Antibody Fv design against an ant COX assembly mitochondrial protein

The target is a COX assembly mitochondrial protein from Formicidae, possibly a single domain of it. Structures and outcomes here are computed, not measured, so every statement about binding is a prediction drawn from a modeled interface.

Target sequence: MKRFVLVYIFTVISGDPNDRSLRKVEKDVLIPKLMREITRAEKCANEVNDFNECCVNFGLRMIIKCRKENAQMKTCMEKWYYNDDFIKECTEQYLNERSEYRRTGIPKKGRNKRLETSL

Starting design: VH: EVQLLESGGGLVQPGGSLRLSCAASGFTFSDYMMAWVRQAPGKGLEWVSRILSGGDDTHYADSVKGRFTISRDNSKNTLYLQMNSLRAEDTAVYYCAGSEFPFDDEGYGYFHRGLDHWGQGTLVTVSS VL: DIQMTQSPSSLSASVGDRVTITCRASQSVYNELAWYQQKPGKAPKLLIYKASNLQTGVPSRFSGSGSGTEFSLTISGLQPDDFATYYCQQDWSTPSTFGQGTKVEIK

The predicted pose of the binder on its target:
């Protein structure tokens, strides 16, 4: 499974730098993964930090003690996933990074394995 | 068993108001984006409005903006549609529908699953 | 708003036939396209989401394909239960929009 996914993903991101079309794995996996990364790191960073700190503070009791923080994080992330402008920005960012990789053969620094890691 | 039950439909004159309710059971209502979809007699489906799971983010079709207000009460598992300044063109069966926003630890390919829960609909007739 | 145009508006077919319904978007909706089945007097039922993913409990004779602006719903080996009206829906851009519907009738 993972070896096949890695080979398929690499094959998908190779090709004509000027092609702007998207394959199913790009639409279903790669762009959503990019959106999740940006949402967690930037758009909802405070809500993610608040939930993570709550989880650390309460351990196993977090299921009860951190319900508010969990709900705030989920609501924030959902808002960005339904934001038309954000979806367009992430799609364009993905296409631009793919085009640069196809043109230069140089992957984006620090991100070569992001498609293999859980989000 | 998943269930969505609309109520509040009926006959109303143009310019009047109605409030539709949709009672949800058998699923975690607060994890769902909810929507109203209407269907005029003999016509196709028309998206009316949606509200995200937290209740604060809403959108409306242009045909209803400023006249309709979508809301939800997650403590009561209920979706609402307040319809004001009703017109003959608003005559339709109104469906309550929902779409799960799946969170997955892996984050792959899991948003926008279509409207997978539907109620039976409630008829709104706007006529003199 | 993104306009969704279905073709044909209606068709007649026999049990066992292969039927194809098309849906065209006025601008790209990528793969954010769903298909619904509706029988008279009943609520719609989700068949396909994200253009090609079969909803749980839907028979495998239903399949979806396409991306961007052109999409198809195919029923391979039409059954009596499949005579209904079918709608596509884009969910890429708000407001979400439906096609006008395609009625599949018994020949």
């Amino acid at each position: 499974m993972k070896r096949f996914v890695l080979v398929y993903i690499f094959t998908v991101i190779s090709g004509d730098p000027n092609d702007r079309s998207l394959r199913k794995v790009e639409k279903d996996v790669l762009i959503p993964k990019l959106m999740r990364e940006i949402t967690r790191a930037e758009k909802c960073a405070n809500e993610v930090n608040d939930f993570n700190e709550c989880c650390v503070n309460f351990g196993l009791r977090m299921i009860i003690k951190c319900r508010k923080e969990n709900a705030q994080m989920k609501t924030c992330m959902e808002k960005w996933y339904y934001n038309d402008d954000f979806i367009k920005e992430c799609t364009e960012q993905y296409l631009n990074e793919r085009s640069e990789y196809r043109r230069t053969g140089i992957p984006k620094k620090g991100r070569n394995k992001r498609l293999e890691t859980s989000l | 068993e998943v269930q969505l039950l609309e109520s509040g439909g009926g006959l109303v004159q143009p310019g009047g108001s109605l409030r539709l309710s949709c009672a949800a059971s058998g699923f975690t209502f607060s994890d769902y984006m909810m929507a109203w979809v209407r269907q005029a007699p003999g016509k196709g489906l028309e998206w009316v409005s949606r509200i995200l799971s937290g209740g604060d983010d809403t959108h409306y079709a242009d045909s209803v903006k400023g006249r309709f207000t979508i809301s939800r009460d997650n403590s009561k598992n209920t979706l609402y549609l307040q319809m004001n300044s009703l017109r003959a063109e608003d005559t339709a069966v109104y469906y309550c529908a929902g779409s799960e926003f799946p969170f997955d630890d892996e984050g792959y390919g899991y948003f926008h699953r279509g409207l997978d829960h539907w109620g039976q609909g409630t008829l709104v007739t706007v006529s003199s | 708003d993104i306009q969704m145009t279905q073709s044909p508006s209606s068709l007649s077919a026999s049990v066992g036939d292969r039927v194809t319904i098309t849906c065209r978007a006025s601008q790209s909706v990528y793969n954010e396209l769903a298909w619904y089945q509706q029988k008279p007097g009943k609520a719609p039922k989700l068949l396909i989401y994200k253009a090609s993913n079969l909803q749980t409990g839907v028979p495998s004779r239903f399949s979806g394909s396409g991306s961007g602006t052109e999409f198809s719903l195919t029923i391979s080996g039409l059954q009596p239960d499949d005579f209904a009206t079918y709608y596509c829906q884009q969910d890429w851009s708000t407001p979400s929009t439906f096609g006008q519907g395609t009625k599949v009738e018994i020949k």

The starting Fv sits on a mostly helical surface. Binder residues are labeled heavy or light and numbered sequentially along each chain; all others belong to the target. Heavy M33 and L52 lie against Y82, and heavy S53 hydrogen bonds to E78. In CDR-H3, heavy F101 meets E78, heavy F103 meets M77, heavy Y108 meets K33, heavy F111 covers P32 and M35, and heavy H112 rests on Y82. Light Y30 reaches L22 and T91, light W92 lies on I87 and K88, and light N31 and T94 hydrogen bond to D28 and D84, respectively. Each variant is built on and compared with the baseline, the best design so far.

Variant 1. Heavy F103P with heavy D105G outperforms the starting design in silico and becomes the baseline. Both sit in CDR-H3. The proline gives up the phenylalanine's contact with M77 and only grazes K74, while position 105 stays at the fringe of R36. Nearby, heavy F101 picks up M77 and heavy H112 gains a hydrogen bond to the Y81 backbone. Proline restricts a backbone and glycine frees it, so the loop may be settling differently, but this pair alone cannot show which mutation helps.

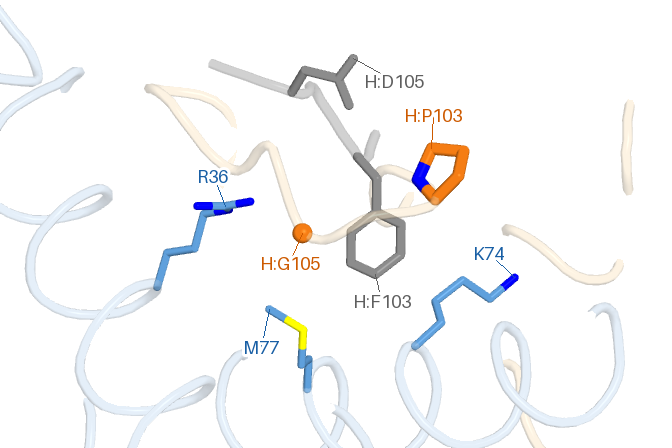
Heavy F103P and D105G near target R36, K74 and M77, with old side chains in gray, new ones in orange and target residues in blue. Throughout, dashed lines are the polar contacts of just the one model drawn; a bond that most other predictions lack is treated as absent in the text.

Variant 2. Heavy Y108W leaves predicted binding essentially unchanged, and the baseline stays. In this baseline the CDR-H3 tyrosine only brushes P32, whereas the larger indole lies against R36, K74 and M77. The added contact brings no clear benefit, for reasons the contacts do not reveal.

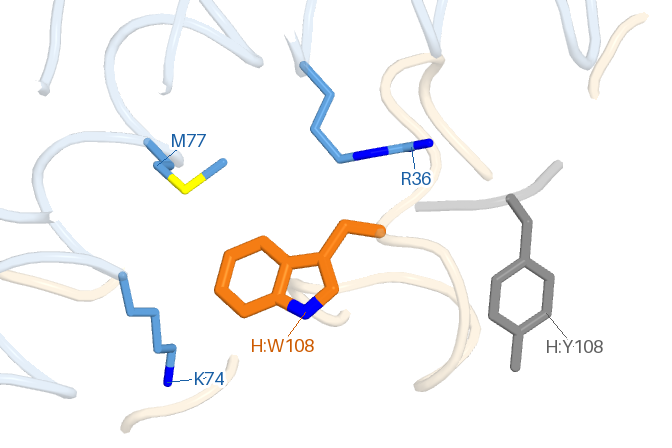
Heavy Y108W near target R36, K74 and M77, with the old binder laid onto the new pose.

Variant 3. With heavy F101H and heavy H112Y, predicted affinity is far lower, and both are dropped. The model cannot place the Fv reliably. In the baseline, heavy F101 nests among K74, M77, E78 and Y81, while heavy H112 hydrogen bonds to Y81 and rests on Y81 and Y82. A polar histidine may suit the first site poorly, and a longer tyrosine may crowd the second; either could be responsible.

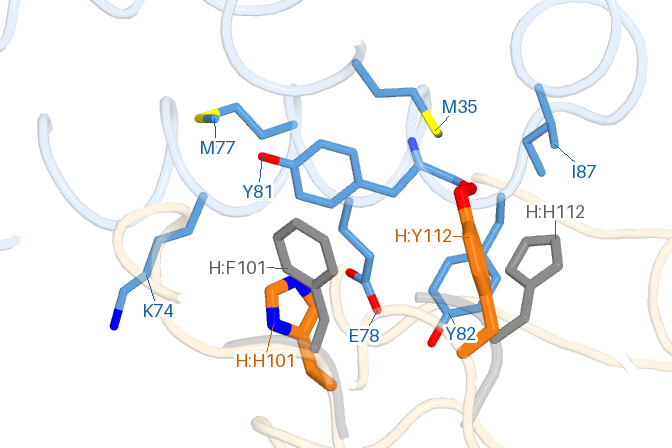
Heavy F101H and H112Y with target M35, K74, M77, E78, Y81, Y82 and I87.

Variant 4. Heavy Y32R and heavy M33V, both in CDR-H1, reduce predicted binding and are not kept. Neither residue at position 32 holds a lasting target contact, and valine still touches Y82 as methionine does. The losses appear in CDR-H3, where heavy F101 leaves M77 and heavy H112 loses its bond to the Y81 backbone. This suggests that CDR-H1 helps support the neighboring loop.

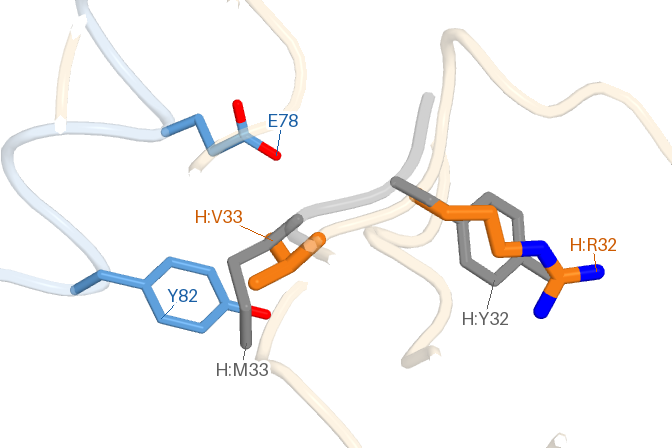
Heavy M33V and Y32R near target E78 and Y82.

Variant 5. The pairing of heavy S53N and heavy F111Y underperforms badly in silico, leaving the baseline in place. No dependable pose emerges. Heavy S53, in CDR-H2, normally holds E78 through both backbone and side chain, and heavy F111 lies on P32, M35 and Y81. Asparagine may upset the short reach to E78, or the added hydroxyl may be unwelcome on a nonpolar patch.

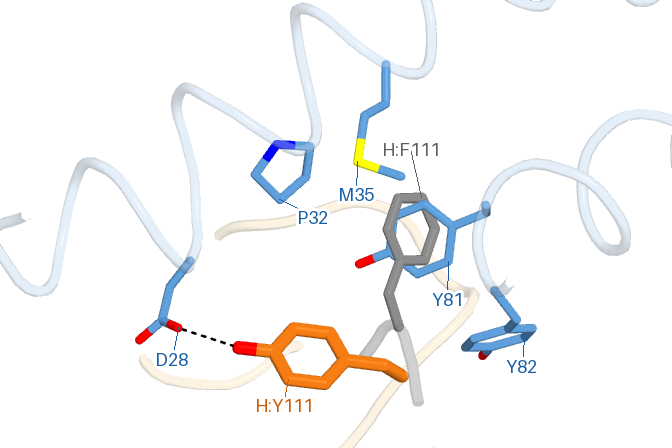
Heavy F111Y with target D28, P32, M35, Y81 and Y82.

Variant 6. Heavy P103F improves predicted binding and gives a new baseline. The restored phenylalanine only skims N70, much as proline skims K74, and heavy F101 loses M77, so contacts do not explain the gain. The design now differs from the start by heavy D105G alone. That isolates the glycine as the useful mutation in variant 1, perhaps because it lets CDR-H3 bend more freely.

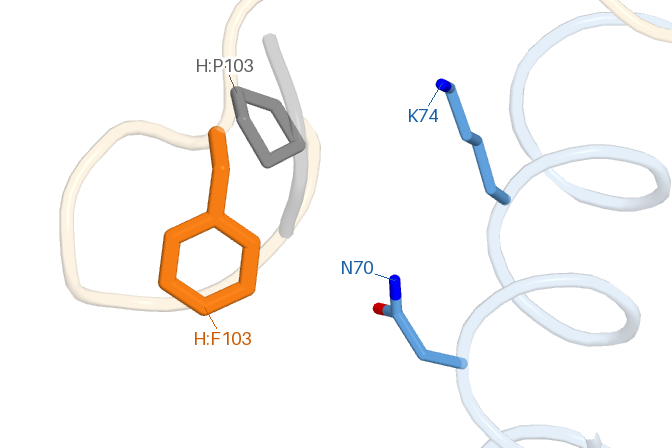
Heavy P103F near target N70 and K74.

Variant 7. For heavy L52W with heavy F101Y, predicted affinity is much lower, and neither is carried forward. The complex no longer settles into a trustworthy arrangement. In the baseline, heavy L52 fits against E78 and Y82, and heavy F101 against K74, E78 and Y81. Both replacements add bulk around E78, so crowding is plausible, though it cannot be assigned to one of them.

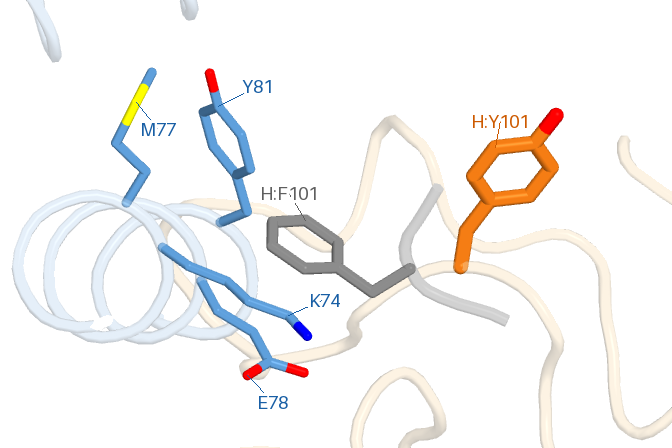
Heavy F101Y near target K74, M77, E78 and Y81, with the variant laid onto the earlier design's pose.

Variant 8. Heavy S53Y sharply reduces predicted binding and is discarded. This mutation alone leaves the model without a credible pose. Tyrosine keeps a hydroxyl but carries it much farther from the backbone, where it probably cannot reproduce the serine's bond to E78. The site appears to need a small hydrogen bond donor, which would also fit the asparagine result.

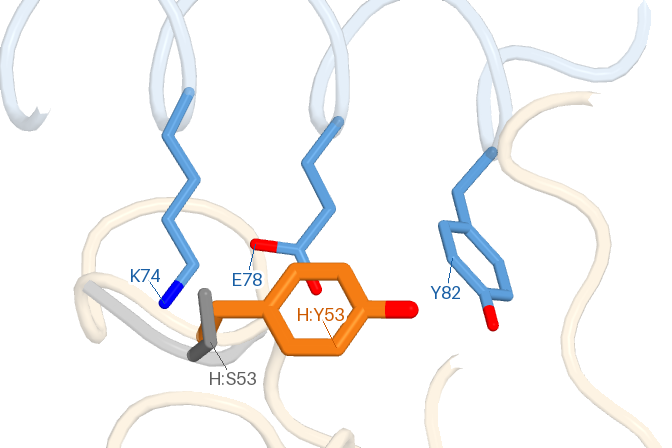
Heavy S53Y near target K74, E78 and Y82, with the variant laid onto the earlier design's pose.

Variant 9. Heavy G54I plus heavy Y108H underperforms by a wide margin in silico, so the baseline holds. Isoleucine settles on T75, which the CDR-H2 glycine hardly reaches. In this baseline, however, heavy Y108 hydrogen bonds to N70 and Y81 and lies along M73, K74 and M77, and histidine keeps no stable contact. The bonds from heavy H112 to the Y81 backbone and from light S52 to K24 also go. The smaller ring is a likely contributor, although replacing the glycine could distort CDR-H2.

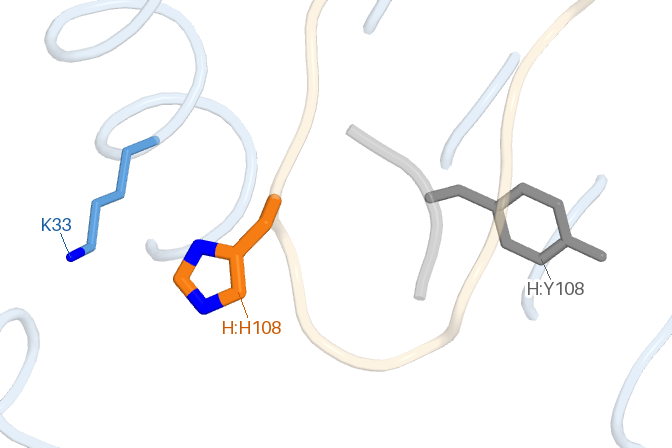
Heavy Y108H and target K33, with the old binder laid onto the new pose.

Variant 10. Combining heavy F103L with light W92Y makes predicted affinity far lower, and both are rejected. Leucine gains contact with K74. In CDR-L3, though, tyrosine merely brushes D84 and K88, where tryptophan covers I87 and K88. Light T94 loses a bond to D84, and heavy H112 its bond to the Y81 backbone. The broad indole may steady this end of the interface, but its effect is not isolated.

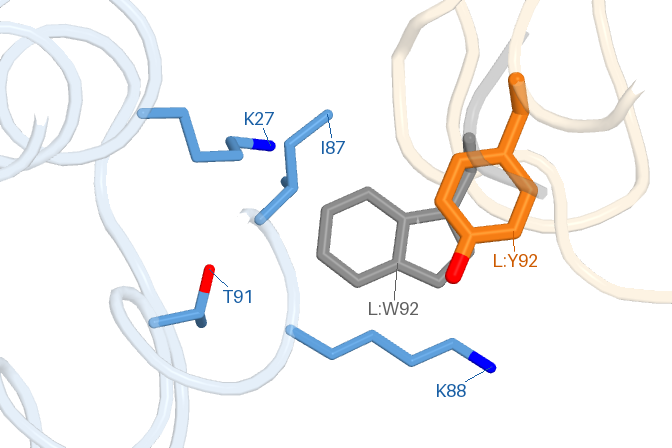
Light W92Y with target K27, I87, K88 and T91.

Variant 11. Predicted binding is reduced by light K50F, which is not adopted. The CDR-L2 lysine sits loosely near K27, D28 and P32, while phenylalanine presses on K27. Heavy F101, P102 and E106 even gain contacts with M77, Y81 and R40, respectively. These gains do not account for the outcome; losing a positive charge near D28 is one possible cost.

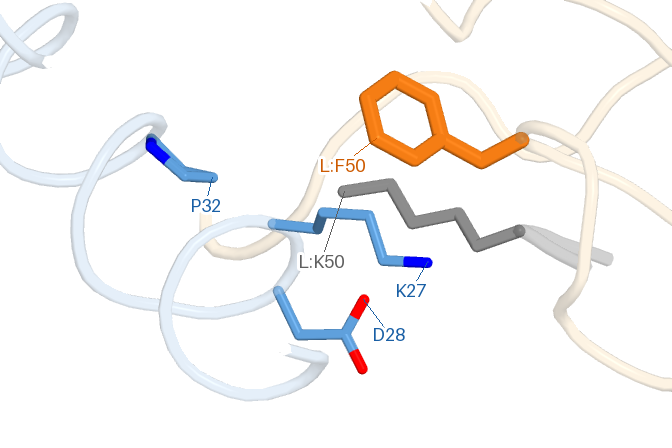
Light K50F near target K27, D28 and P32.

Variant 12. Light T94L underperforms in silico, and threonine stays. In CDR-L3 it hydrogen bonds to D84 through both backbone and side chain. Leucine has no hydroxyl to offer the carboxylate and makes only glancing contact, and light S52 also loses K24. This acidic spot seems to favor a polar partner.

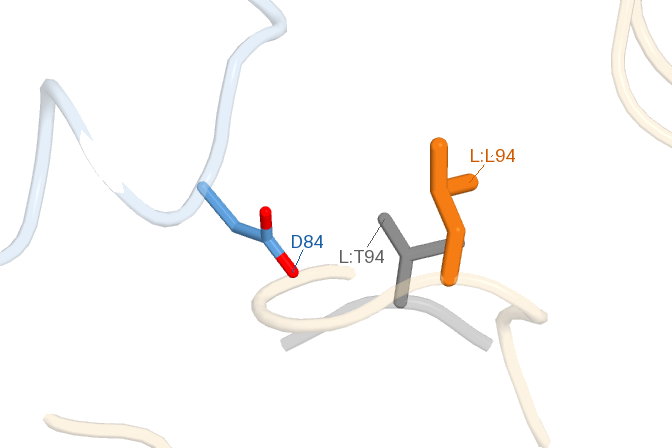
Light T94L beside target D84.

Variant 13. Together, heavy S53N and heavy Y108H greatly reduce predicted binding and are set aside. The model finds no convincing placement. The mutations disturb both the serine's hold on E78 and the tyrosine's contacts from N70 to M77. Each has already appeared in a poorly performing pair, but neither is tested alone.

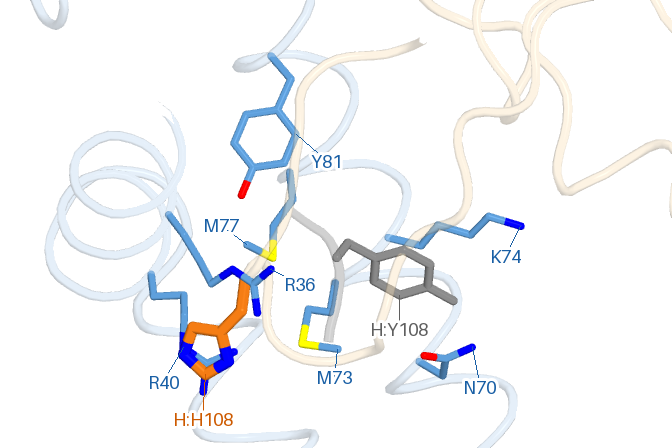
Heavy Y108H with target R36, R40, N70, M73, K74, M77 and Y81, the variant laid onto the earlier design's pose.

Variant 14. With heavy E106Y and heavy Y108W, predicted affinity is far higher, and the pair becomes the baseline. Position 106 trades a salt bridge with R36 for a ring that lies along R36, E37 and R40 and hydrogen bonds to E37 and R40. The tryptophan bonds to the P32 backbone and to R36, and fits among M35, R36, T39, M77 and Y81, bridging two helical segments. Heavy F101, P102 and F103 gain packing, while heavy H112 loses Y82 and its bond to the Y81 backbone, and light Y30 leaves L22. Heavy Y108W alone is neutral on an earlier baseline, so the gain may come from the tyrosine or from the rings working together.

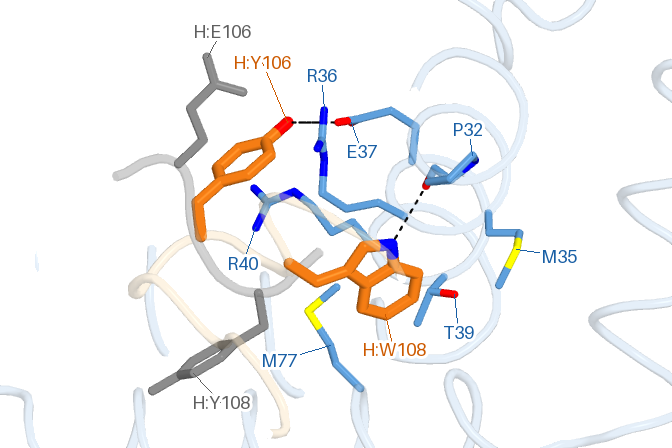
Heavy Y108W and E106Y with target P32, M35, R36, E37, T39, R40 and M77.

Variant 15. Heavy L52Y with heavy Y106L underperforms severely in silico and is not retained. The model yields no reliable complex. Leucine at 106 cannot make the tyrosine's side-chain hydrogen bonds, and tyrosine at 52 again puts an aromatic ring beside E78 and Y82. Either could explain the loss.

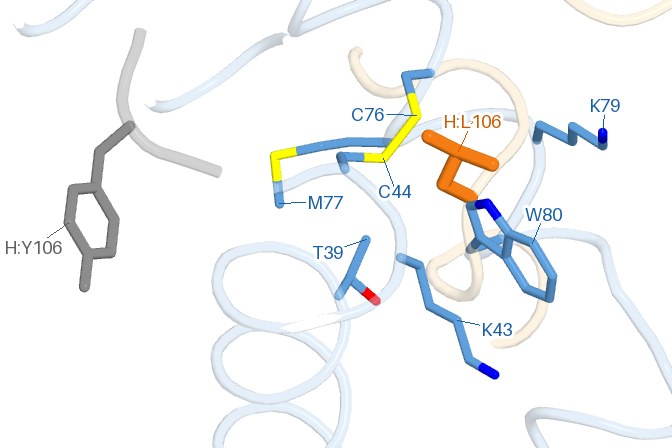
Heavy Y106L with target T39, K43, C44, C76, M77, K79 and W80, the variant laid onto the earlier design's pose.

The best design is variant 14, which carries heavy D105G, E106Y and Y108W. Its predicted affinity is far higher than that of the start, and its interface is modeled with confidence.

Final design: VH: EVQLLESGGGLVQPGGSLRLSCAASGFTFSDYMMAWVRQAPGKGLEWVSRILSGGDDTHYADSVKGRFTISRDNSKNTLYLQMNSLRAEDTAVYYCAGSEFPFDGYGWGYFHRGLDHWGQGTLVTVSS VL: DIQMTQSPSSLSASVGDRVTITCRASQSVYNELAWYQQKPGKAPKLLIYKASNLQTGVPSRFSGSGSGTEFSLTISGLQPDDFATYYCQQDWSTPSTFGQGTKVEIK

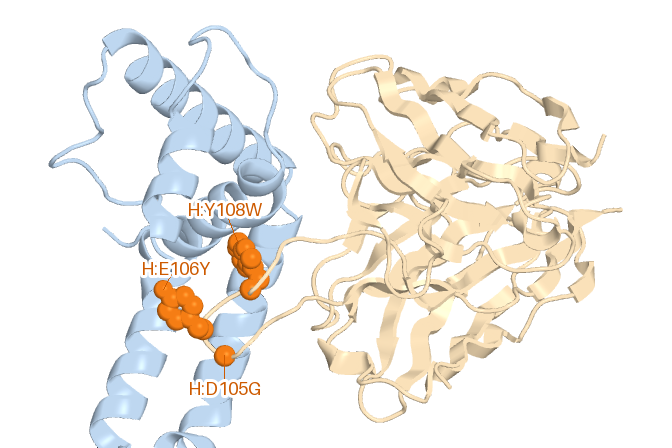
The whole final complex, with the target in pale blue, the binder in pale orange and side chains that differ from the start as orange spheres.

The predictions favor a flexible, aromatic CDR-H3 on this target. Glycine at heavy 105 helps, and its backbone bonds to N70 in the final model. Tyrosine at heavy 106 and tryptophan at heavy 108 together cover the helix from P32 to R40. Phenylalanines at heavy 101, 103 and 111 cover the surface from N70 to Y81 and the nonpolar patch around M35. The acidic target residues favor small hydroxyl partners, heavy S53 for E78 and light T94 for D84.

The modeled results argue against tyrosine at heavy 53, leucine at light 94 and phenylalanine at light 50, each unfavorable alone. With less certainty, because the evidence comes from paired mutations, they favor keeping heavy L52, heavy H112, light W92 and CDR-H1 as they are, and avoiding histidine at heavy 101 or 108. Added contact alone does not reliably raise predicted affinity.